Design review: an antibody Fv against a NifU C-terminal domain-containing protein

The target is the NIF system FeS cluster assembly NifU C-terminal domain-containing protein from Bacteroidota.

Target sequence: MMNKQDIISKVEIGLNKVRPFLQSDGGDVRIVDLSEDGVLKLEFLGNCSSCSMSNMTFKSGIEENVLMEAPEINSIIVTNLTAN

Starting Fv, numbered sequentially along each chain: VH: QVQLLESGGKLVKPGGSLRLSCAASGFDSRHLPSIWIRQAPGKGLEWISYISPTGSYKIYADSLMGRFTISRDNAKNSLYLQMNSLRTEDTAVYYCARGSPPGPWRPGDPLTLDHWGQGTLVTVSS VL: DIVMTQSPLSLPVTPGEPASISCRSSQSLVFLAGLNYLEWYLQKPGQSPQLLIYLASNRFSGVPDRFSGSGSGTDFTLKISRVEAEDAGVYYCMQSAQDPPTFGGGTKVEIK

Folding the sequences together gives this model.
């Protein structure tokens, strides 16, 4: 199995595909943690007045891009969906 | 070629339970969300449930009143809908569909339902 | 939930003539990047629905150019410039701007 840092690097490649979209709405995303069993924890950042962090289109886009780069990820949890 | 095939639709009595399956082939369903949509006889389309690619995020139409559960088994490219406490108004053709970007992926591309199964009929009647 | 209202409910059309279908939403469908998250689907008789238009005005791959979408905010239109026999069916708009997605009630296009 690739080491944790290699998997995180691939996740960042996937997230960078969605970041311009987030940033145009005043938001961003960061990796909080990656567990040994493949659970990725993300945190959404910033003040997005029109942004919905629970919207299915948005969630699907993030998961799709992450899984295309890092198929080792088994599930994705967002730890700060409603703060902004 | 991309195919989705629903199964498990049958006649059940009110109050009964039924599990629908949707088998995906010709693509890797692990990166794509999946959706159940139903259509009562002679009526329009009703979106009923969504599951994200990893299964971490799920949505249900309020009309289901918590009676249905969506799940997926990515190792088998399969999607499921567990339906409990069935009522006559649940009588419908049930479609599975995949969500996908409509072309080469671009930021902000919508979730579109670009492939649908043929549907499986669920009849709830005493 | 966002309510999607289509008109007309039924639209008989002579082959070769134009057709126009309206869809109104109860709230603005402007969402990410200022785009209008409205899609159009066609369900031909005896078939599953198929995607025609995404983001209000973009034709999906393989959709003939006689189909065009327009509109913004809460008012949207699907036009067929010259209706053909294979265009018969029920047309649905769907919003994807706010969870849960919701469909319009449908417009049945009939060939006279």
């Amino acid at each position: 199995m690739m080491n944790k840092q290699d998997i995180i690097s691939k996740v960042e490649i996937g997230l960078n595909k969605v970041r311009p979209f987030l940033q145009s709405d005043g938001g961003d995303v960061r990796i909080v943690d990656l567990s040994e069993d493949g659970v990725l924890k993300l945190e959404f950042l910033g003040n997005c007045s029109s942004c919905s962090m629970s919207n299915m289109t948005f969630k699907s886009g993030i998961e799709e891009n992450v899984l295309m780069e890092a198929p080792e990820i088994n599930s994705i949890i967002v730890t700060n969906l409603t703060a902004n | 070629q991309v195919q989705l095939l629903e199964s498990g639709g049958k006649l059940v009595k009110p109050g009964g339970s039924l599990r629908l399956s949707c088998a995906a082939s010709g693509f890797d369903s692990r990166h794509l969300p999946s959706i159940w949509i139903r259509q009562a006889p002679g009526k329009g389309l009703e979106w009923i449930s969504y599951i994200s690619p990893t299964g971490s995020y799920k949505i249900y139409a309020d009309s289901l009143m918590g009676r249905f559960t969506i799940s997926r088994d990515n190792a088998k490219n399969s999607l499921y809908l567990q339906m409990n406490s069935l009522r006559t108004e649940d009588t419908a053709v049930y479609y599975c569909a995949r969500g996908s970007p409509p072309g080469p992926w671009r930021p902000g591309d919508p979730l579109t339902l670009d492939h649908w199964g043929q549907g499986t009929l669920v009849t709830v009647s005493s | 939930d966002i309510v999607m209202t289509q008109s007309p409910l039924s639209l008989p059309v002579t082959p070769g003539e134009p057709a126009s279908i309206s869809c109104r939403s109860s709230q603005s469908l402007v969402f990410l990047a200022g785009l209008n998250y409205l899609e159009w689907y066609l369900q031909k008789p005896g078939q599953s629905p198929q995607l025609l238009i995404y983001l209000a005005s973009n034709r999906f791959s393989g959709v003939p150019d006689r189909f065009s979408g327009s509109g913004s905010g809460t008012d949207f239109t699907l036009k067929i410039s010259r209706v053909e026999a294979e265009d018969a069916g029920v047309y649905y708009c769907m919003q994807s701007a706010q969870d849960p997605p919701t469909f319009g009630g449908g417009t049945k296009v009939e060939i006279k």

Every structure and outcome here comes from prediction, and none from a laboratory measurement.

I'd call the first mutation, heavy W105F, neutral for predicted binding. Trp105 in CDR-H3 lies against target Lys17, Val18 and Asn65, whereas the smaller phenylalanine only grazes target Glu64 and Asn65. Heavy Pro107 picks up Val18, which may make up for the loss. The starting design remains the reference.

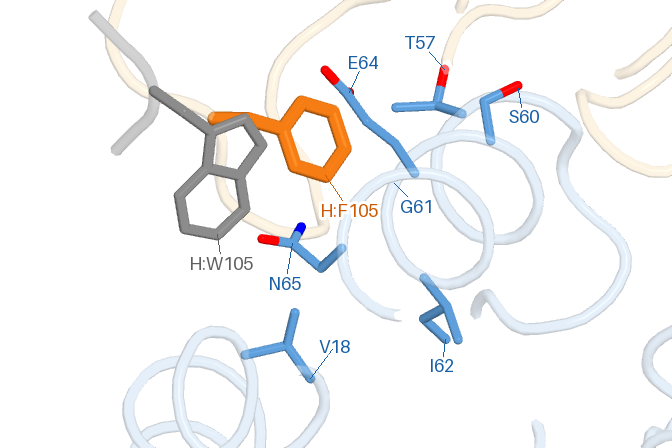
Heavy W105F with target residues including Val18, Glu64 and Asn65, the old side chain in gray, the new one in orange and the target in blue. Throughout, dashed lines are the polar contacts of just the one model drawn; the text goes by what most predictions agree on, which may be fewer bonds.

Heavy T54A has no expected effect on affinity. Thr54 in CDR-H2 hydrogen bonds to target Glu63 through side chain and backbone, and also touches target Leu67, Ser75 and Ile76. Alanine keeps none of this, but heavy Pro107 gains target Val18, Phe58 and Ile62, so the interface may compensate elsewhere. Thr54 stays.

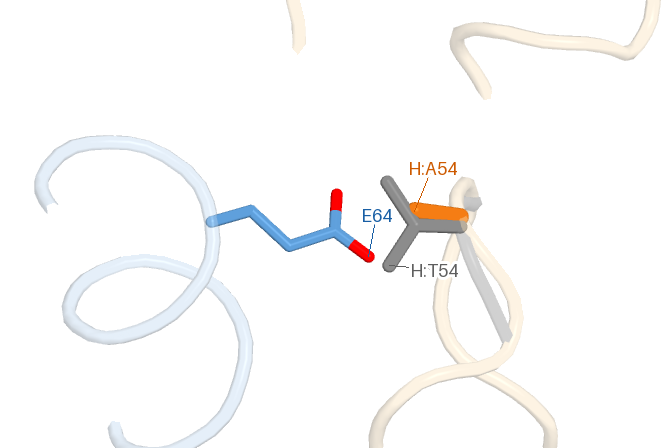
Heavy T54A near target Glu64, with the old binder laid onto the new pose.

Calculations indicate that heavy P104R favors complex formation. Neither proline nor arginine makes lasting contact from this CDR-H3 position, and heavy Trp105 loses target Val18, so the contacts do not explain the gain. A change in loop shape or charge is possible. This variant becomes the reference.

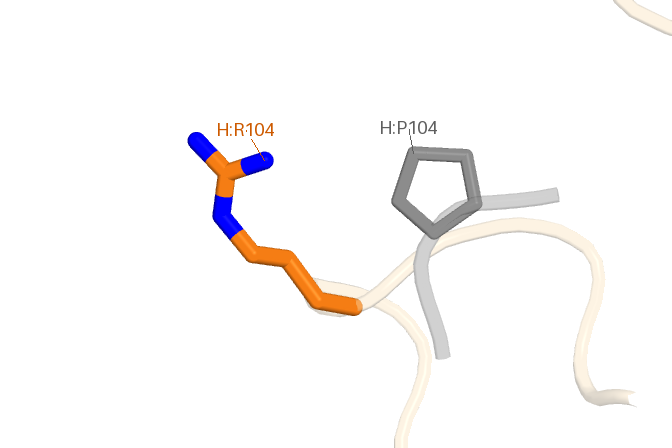
Heavy P104R, with no target residue close enough to be drawn.

Per the model, heavy S52K probably impairs recognition of the target severely. Ser52 in CDR-H2 hydrogen bonds to target Glu63. Lysine might seem a natural partner for that carboxylate, yet the variant cannot be placed on the target with any confidence. The likely reason is that so long a side chain has no room here. The mutation is dropped.

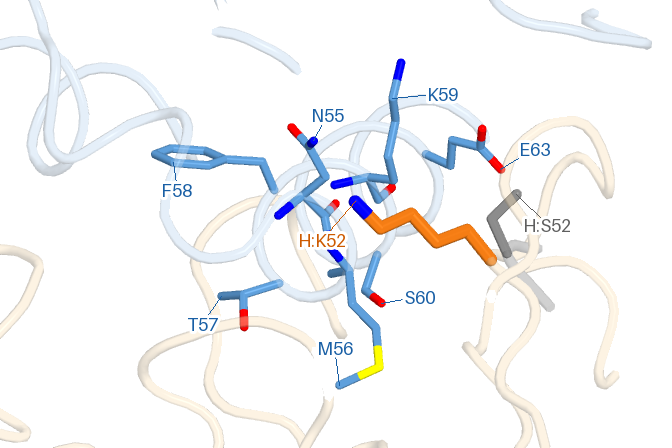
Heavy S52K laid onto the earlier design's pose, near target Met56, Lys59, Ser60 and Glu63.

It seems that heavy P53Y, placed in the reference, is inconsequential for predicted binding. Pro53 in CDR-H2 rests on target Glu63. Tyrosine hydrogen bonds to that residue through its backbone and reaches target Leu67, while heavy Leu111 gains target Ser60. However, heavy His31 loses target Leu67 and Met68, and heavy Pro33 loses Ser60. This looks like an even trade, and Pro53 stays.

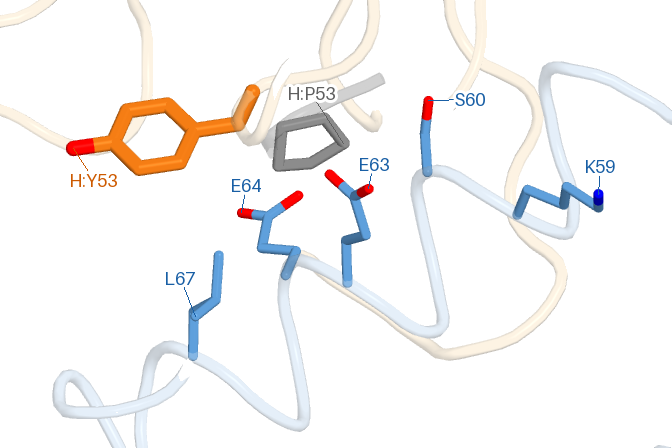
Heavy P53Y with target Ser60, Glu63, Glu64 and Leu67.

In the next round, I'd call heavy G99R a winner for predicted binding. Gly99, at the base of CDR-H3, has no steady contact, while arginine forms a salt bridge with target Glu64. Pairing a positive charge with this acidic helix residue plausibly outweighs heavy His31 slipping off target Met68. Arg99 joins Arg104 in the reference.

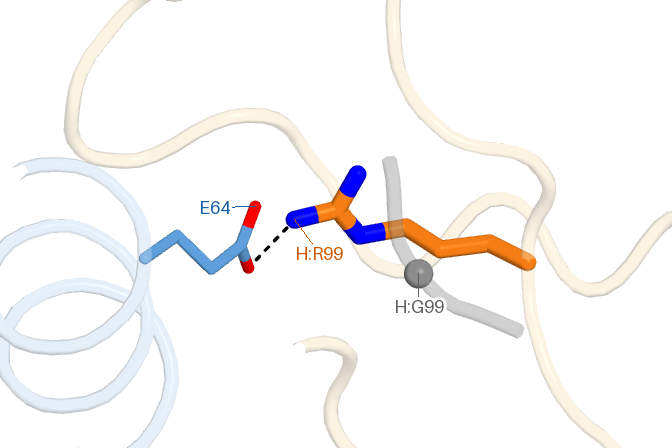
Heavy G99R with target Glu64.

The expected effect of heavy P33K on affinity is detrimental. Pro33 in CDR-H1 sits against target Ser60. Lysine adds a hydrogen bond to that serine and leans on target Glu64, while heavy Pro102 gains target Met68 and heavy Leu111 gains target Thr57. These additions do not account for the decline. Proline may help shape the loop, and Glu64 already has Arg99 as a charged partner. Pro33 is kept.

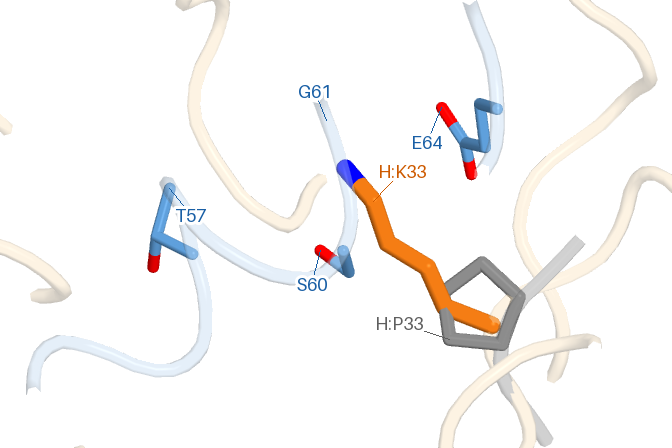
Heavy P33K with target Thr57, Ser60, Gly61 and Glu64.

Calculations indicate that heavy P110G is neutral toward complex formation. Pro110 in CDR-H3 has no stable contact, and glycine only brushes target Thr57. Heavy Pro102 gains target Asn65 and Met68 as heavy Pro53 loses target Ser60, suggesting that the more flexible loop resettles without net benefit. The reference is unchanged.

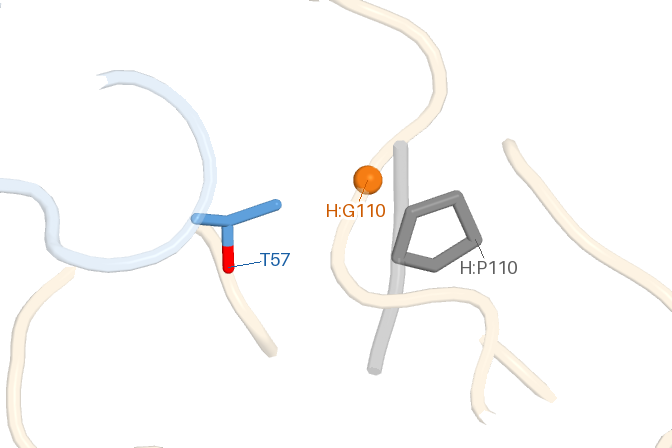
Heavy P110G with target Thr57.

Per the model, heavy I51N probably impairs recognition. Neither residue at this CDR-H2 position holds a contact with the target. Heavy Pro53 loses target Ser60, but heavy Pro33 and Arg99 pack against target Glu64 and Arg99 bonds to the backbone of target Thr57, so contacts offer little explanation. Isoleucine here usually points into the antibody's core, where a polar amide could unsettle the loop. Ile51 stays.

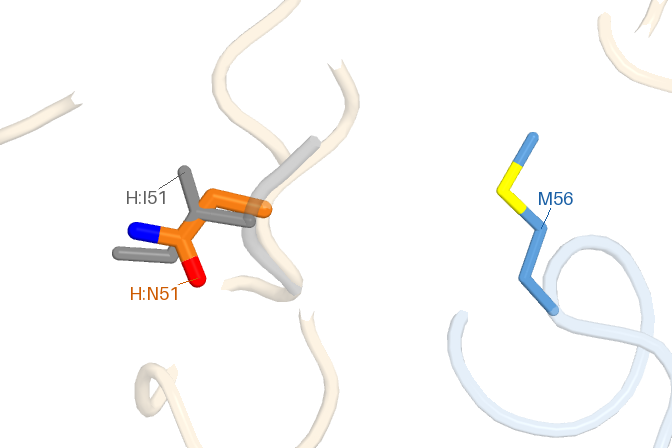
Heavy I51N with target Met56.

Placed in the reference, heavy L32G/P33S/P110G seems inconsequential for predicted binding. Position 32 in CDR-H1 skims target Glu64 as either leucine or glycine. Ser33 replaces the proline's packing on target Ser60 with hydrogen bonds to Ser60 and Glu64, and Gly110 again brushes target Thr57. Heavy Pro102 gains target Met68 while heavy Pro53 loses Ser60. Small gains and losses may cancel, and the combination is not adopted.

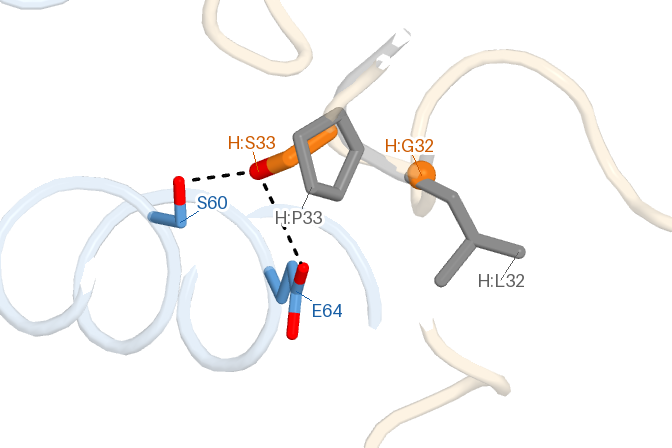
Heavy P33S and L32G with target Ser60 and Glu64.

I'd call heavy Y50L a loser for predicted binding. Tyr50 in CDR-H2 packs against target Met56 and hydrogen bonds both to its backbone and to target Ser60. Leucine keeps the nonpolar contact but has no hydroxyl to make the bonds. The site appears to want a polar tip as well as a hydrophobic body, so Tyr50 remains.

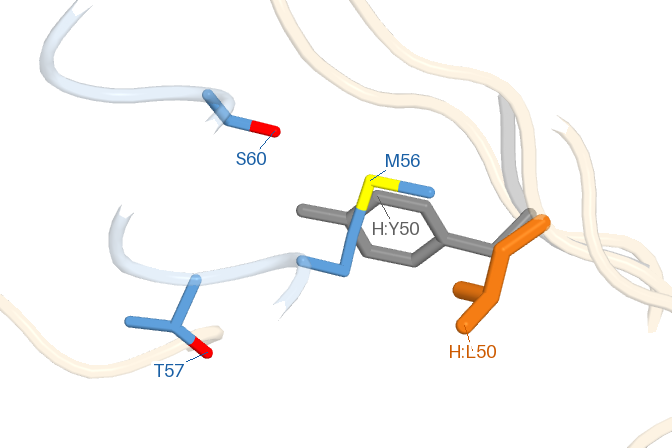
Heavy Y50L with target Met56, Thr57 and Ser60.

The expected effect of heavy S52T on affinity is beneficial. Threonine preserves the serine's hydrogen bond to target Glu63 and adds packing against target Met56, Ser60 and Glu63. Given the lysine result, the space seems to fit an extra methyl group but not a long charged chain. Heavy Arg106 also bonds to target Asn65, though it comes near the like-charged target Lys17. Thr52 enters the reference.

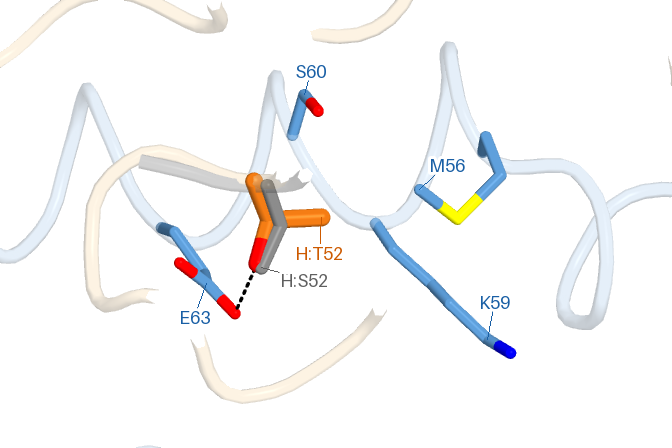
Heavy S52T with target Met56, Lys59, Ser60 and Glu63.

Calculations indicate that heavy Y50F/Y57R/G108M disfavors complex formation. Phe50 keeps target Met56 but cannot hydrogen bond to target Ser60. Arg57 in CDR-H2 still lies on target Met56 and Lys59, but its hydrogen bond moves from the backbone of target Val78 to that of Asn84, and it puts a positive charge beside the lysine. In CDR-H3, where Gly108 hardly meets target Thr57, methionine reaches target Val18, Phe21, Phe58 and Gly61. Heavy Thr52 also loses target Glu63, which heavy Ser56 takes up. The missing hydroxyl echoes Y50L, but no single mutation can be blamed. All three are dropped.

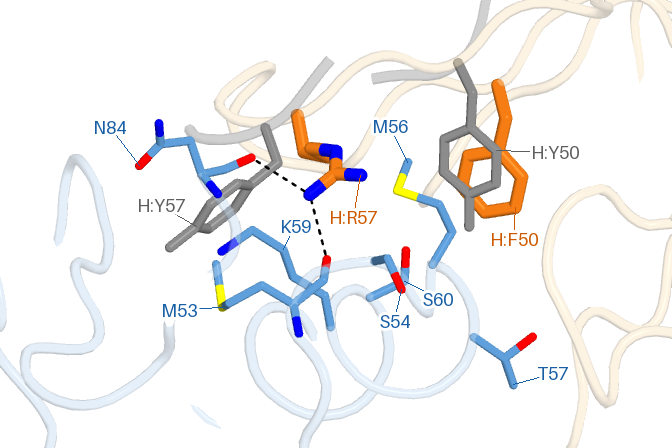
Heavy Y57R and Y50F with target Met56, Lys59, Ser60 and Asn84.

Per the model, heavy P33S on its own probably impairs recognition. Serine hydrogen bonds to target Ser60 and Glu64, but the proline's packing on Ser60 goes, heavy Pro53 also leaves Ser60, and heavy Pro102 leaves Glu64. As with lysine, new polar contacts apparently fail to replace the compact, rigid ring. The earlier neutral result with Ser33 included two glycines and preceded Thr52, so the cost may depend on context. Pro33 stays.

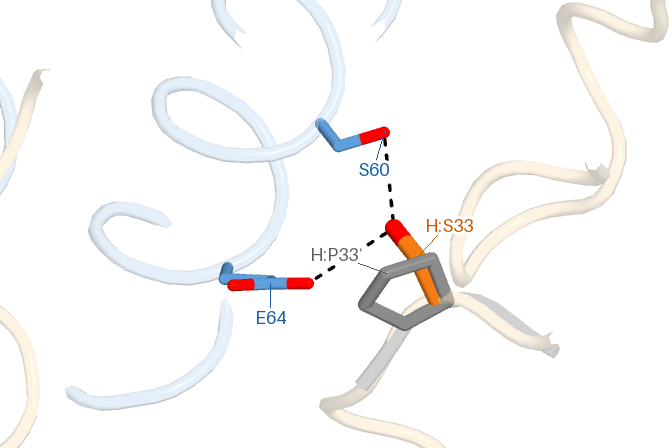
Heavy P33S with target Ser60 and Glu64.

It seems that heavy D109H is inconsequential for predicted binding. Aspartate and histidine alike make only glancing contact with target Thr57 from CDR-H3, and heavy Pro107 loses target Gly61 and Ile62 at no evident cost. The negative charge appears to matter little at this peripheral position. The reference keeps Asp109.

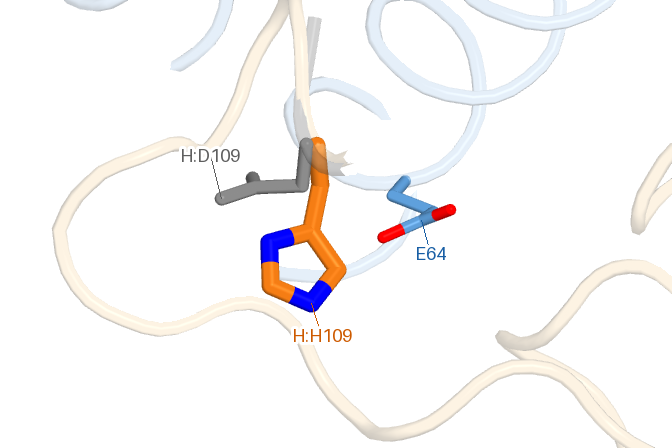
Heavy D109H with target Glu64.

I'd call heavy P53S a loser for predicted binding. Pro53 packs against target Ser60 and Glu63, whereas serine offers only a backbone hydrogen bond to Glu63. Heavy Thr54 loses target Leu67 and heavy Arg106 loses its bond to target Asn65. New bonds from heavy Arg99 to Ser60 and from light Ser96 to target Thr57 evidently do not compensate. Since tyrosine is tolerated, the position may need nonpolar surface more than proline specifically. Pro53 is retained.

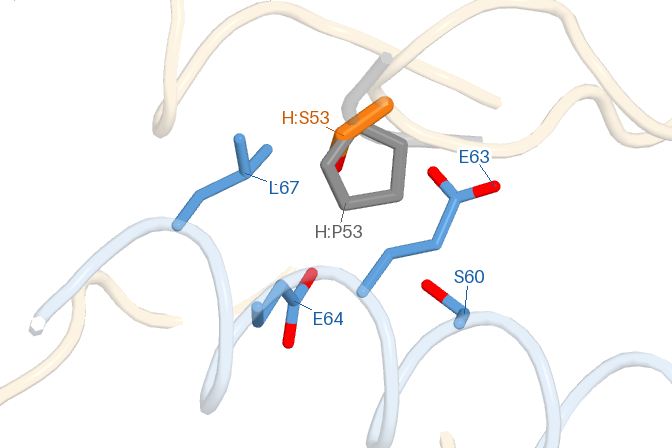
Heavy P53S with target Ser60, Glu63, Glu64 and Leu67.

Placed in the reference, heavy L32G/W105V/P110G seems favorable to predicted binding. Gly32 gives up the leucine's faint contact with target Glu64, Trp105 has by now no steady contact and neither does valine, and Gly110 just brushes target Thr57. The larger changes are elsewhere. Heavy Tyr50 gains Thr57, heavy Pro102 gains target Asn65 and Met68, and heavy Arg106 moves away from target Lys17, while heavy His31 loses target Leu67 and heavy Pro33 loses target Ser60. Smaller residues may let the loops seat better, but the credit belongs to the set, since W105V is never tried alone. All three are carried forward.

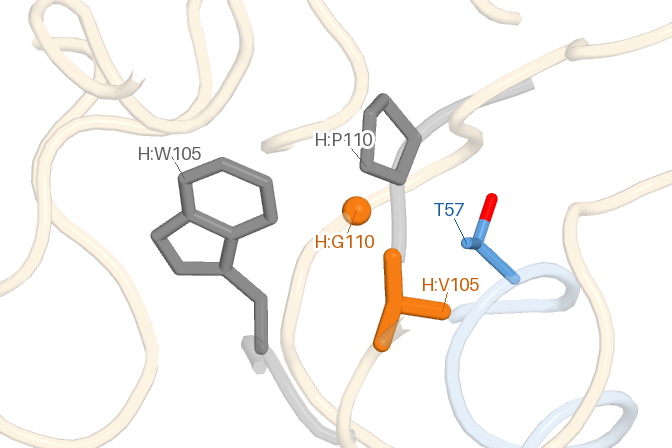
Heavy P110G and W105V with target Thr57.

The best design overall carries heavy L32G/S52T/G99R/P104R/W105V/P110G with an unchanged light chain. It is predicted to bind far better than the start, with moderate confidence in the modelled interface.

Final sequence: VH: QVQLLESGGKLVKPGGSLRLSCAASGFDSRHGPSIWIRQAPGKGLEWISYITPTGSYKIYADSLMGRFTISRDNAKNSLYLQMNSLRTEDTAVYYCARRSPPGRVRPGDGLTLDHWGQGTLVTVSS VL: DIVMTQSPLSLPVTPGEPASISCRSSQSLVFLAGLNYLEWYLQKPGQSPQLLIYLASNRFSGVPDRFSGSGSGTDFTLKISRVEAEDAGVYYCMQSAQDPPTFGGGTKVEIK

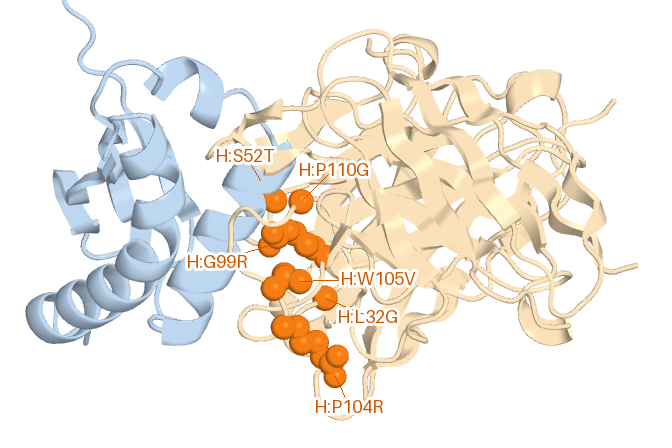
The final complex, with the target in pale blue, the binder in pale orange and side chains that differ from the start as orange spheres.

The predictions favor a binder centered on the target's helical stretch from Met56 to Glu64. Heavy Tyr50, Thr52, Tyr57 and Ile59 gather around target Met56 together with light Asp99, and heavy Tyr50 supplies a hydroxyl for target Ser60. Target Glu63 suits a small hydroxyl-bearing residue at heavy 52, threonine best of those tried, with nonpolar surface beside it at heavy 53. Target Glu64 suits an arginine at heavy 99. Heavy Thr54 also bonds to Glu63, although alanine is tolerated there in the starting design.

Around this center, heavy Ser56 and Tyr57 bond to the backbone of target Ile76 and Val78, light CDR-L3 holds target Asn55, and light Leu32 covers target Phe21 and Phe58. Heavy Pro102 and Pro107 lie against the target's helices. Most of these contacts are not tested individually. Away from direct contact, the predictions favor arginine at heavy 104 and, as a group, small residues at heavy 32, 105 and 110.

The changes to avoid, by these predictions, are lysine at heavy 52 above all, followed by losing the tyrosine hydroxyl at heavy 50, making heavy Ile51 polar, and swapping heavy Pro33 for lysine or serine or heavy Pro53 for serine on their own. An added hydrogen bond is a poor guide to predicted affinity on this target when it comes at the expense of close packing.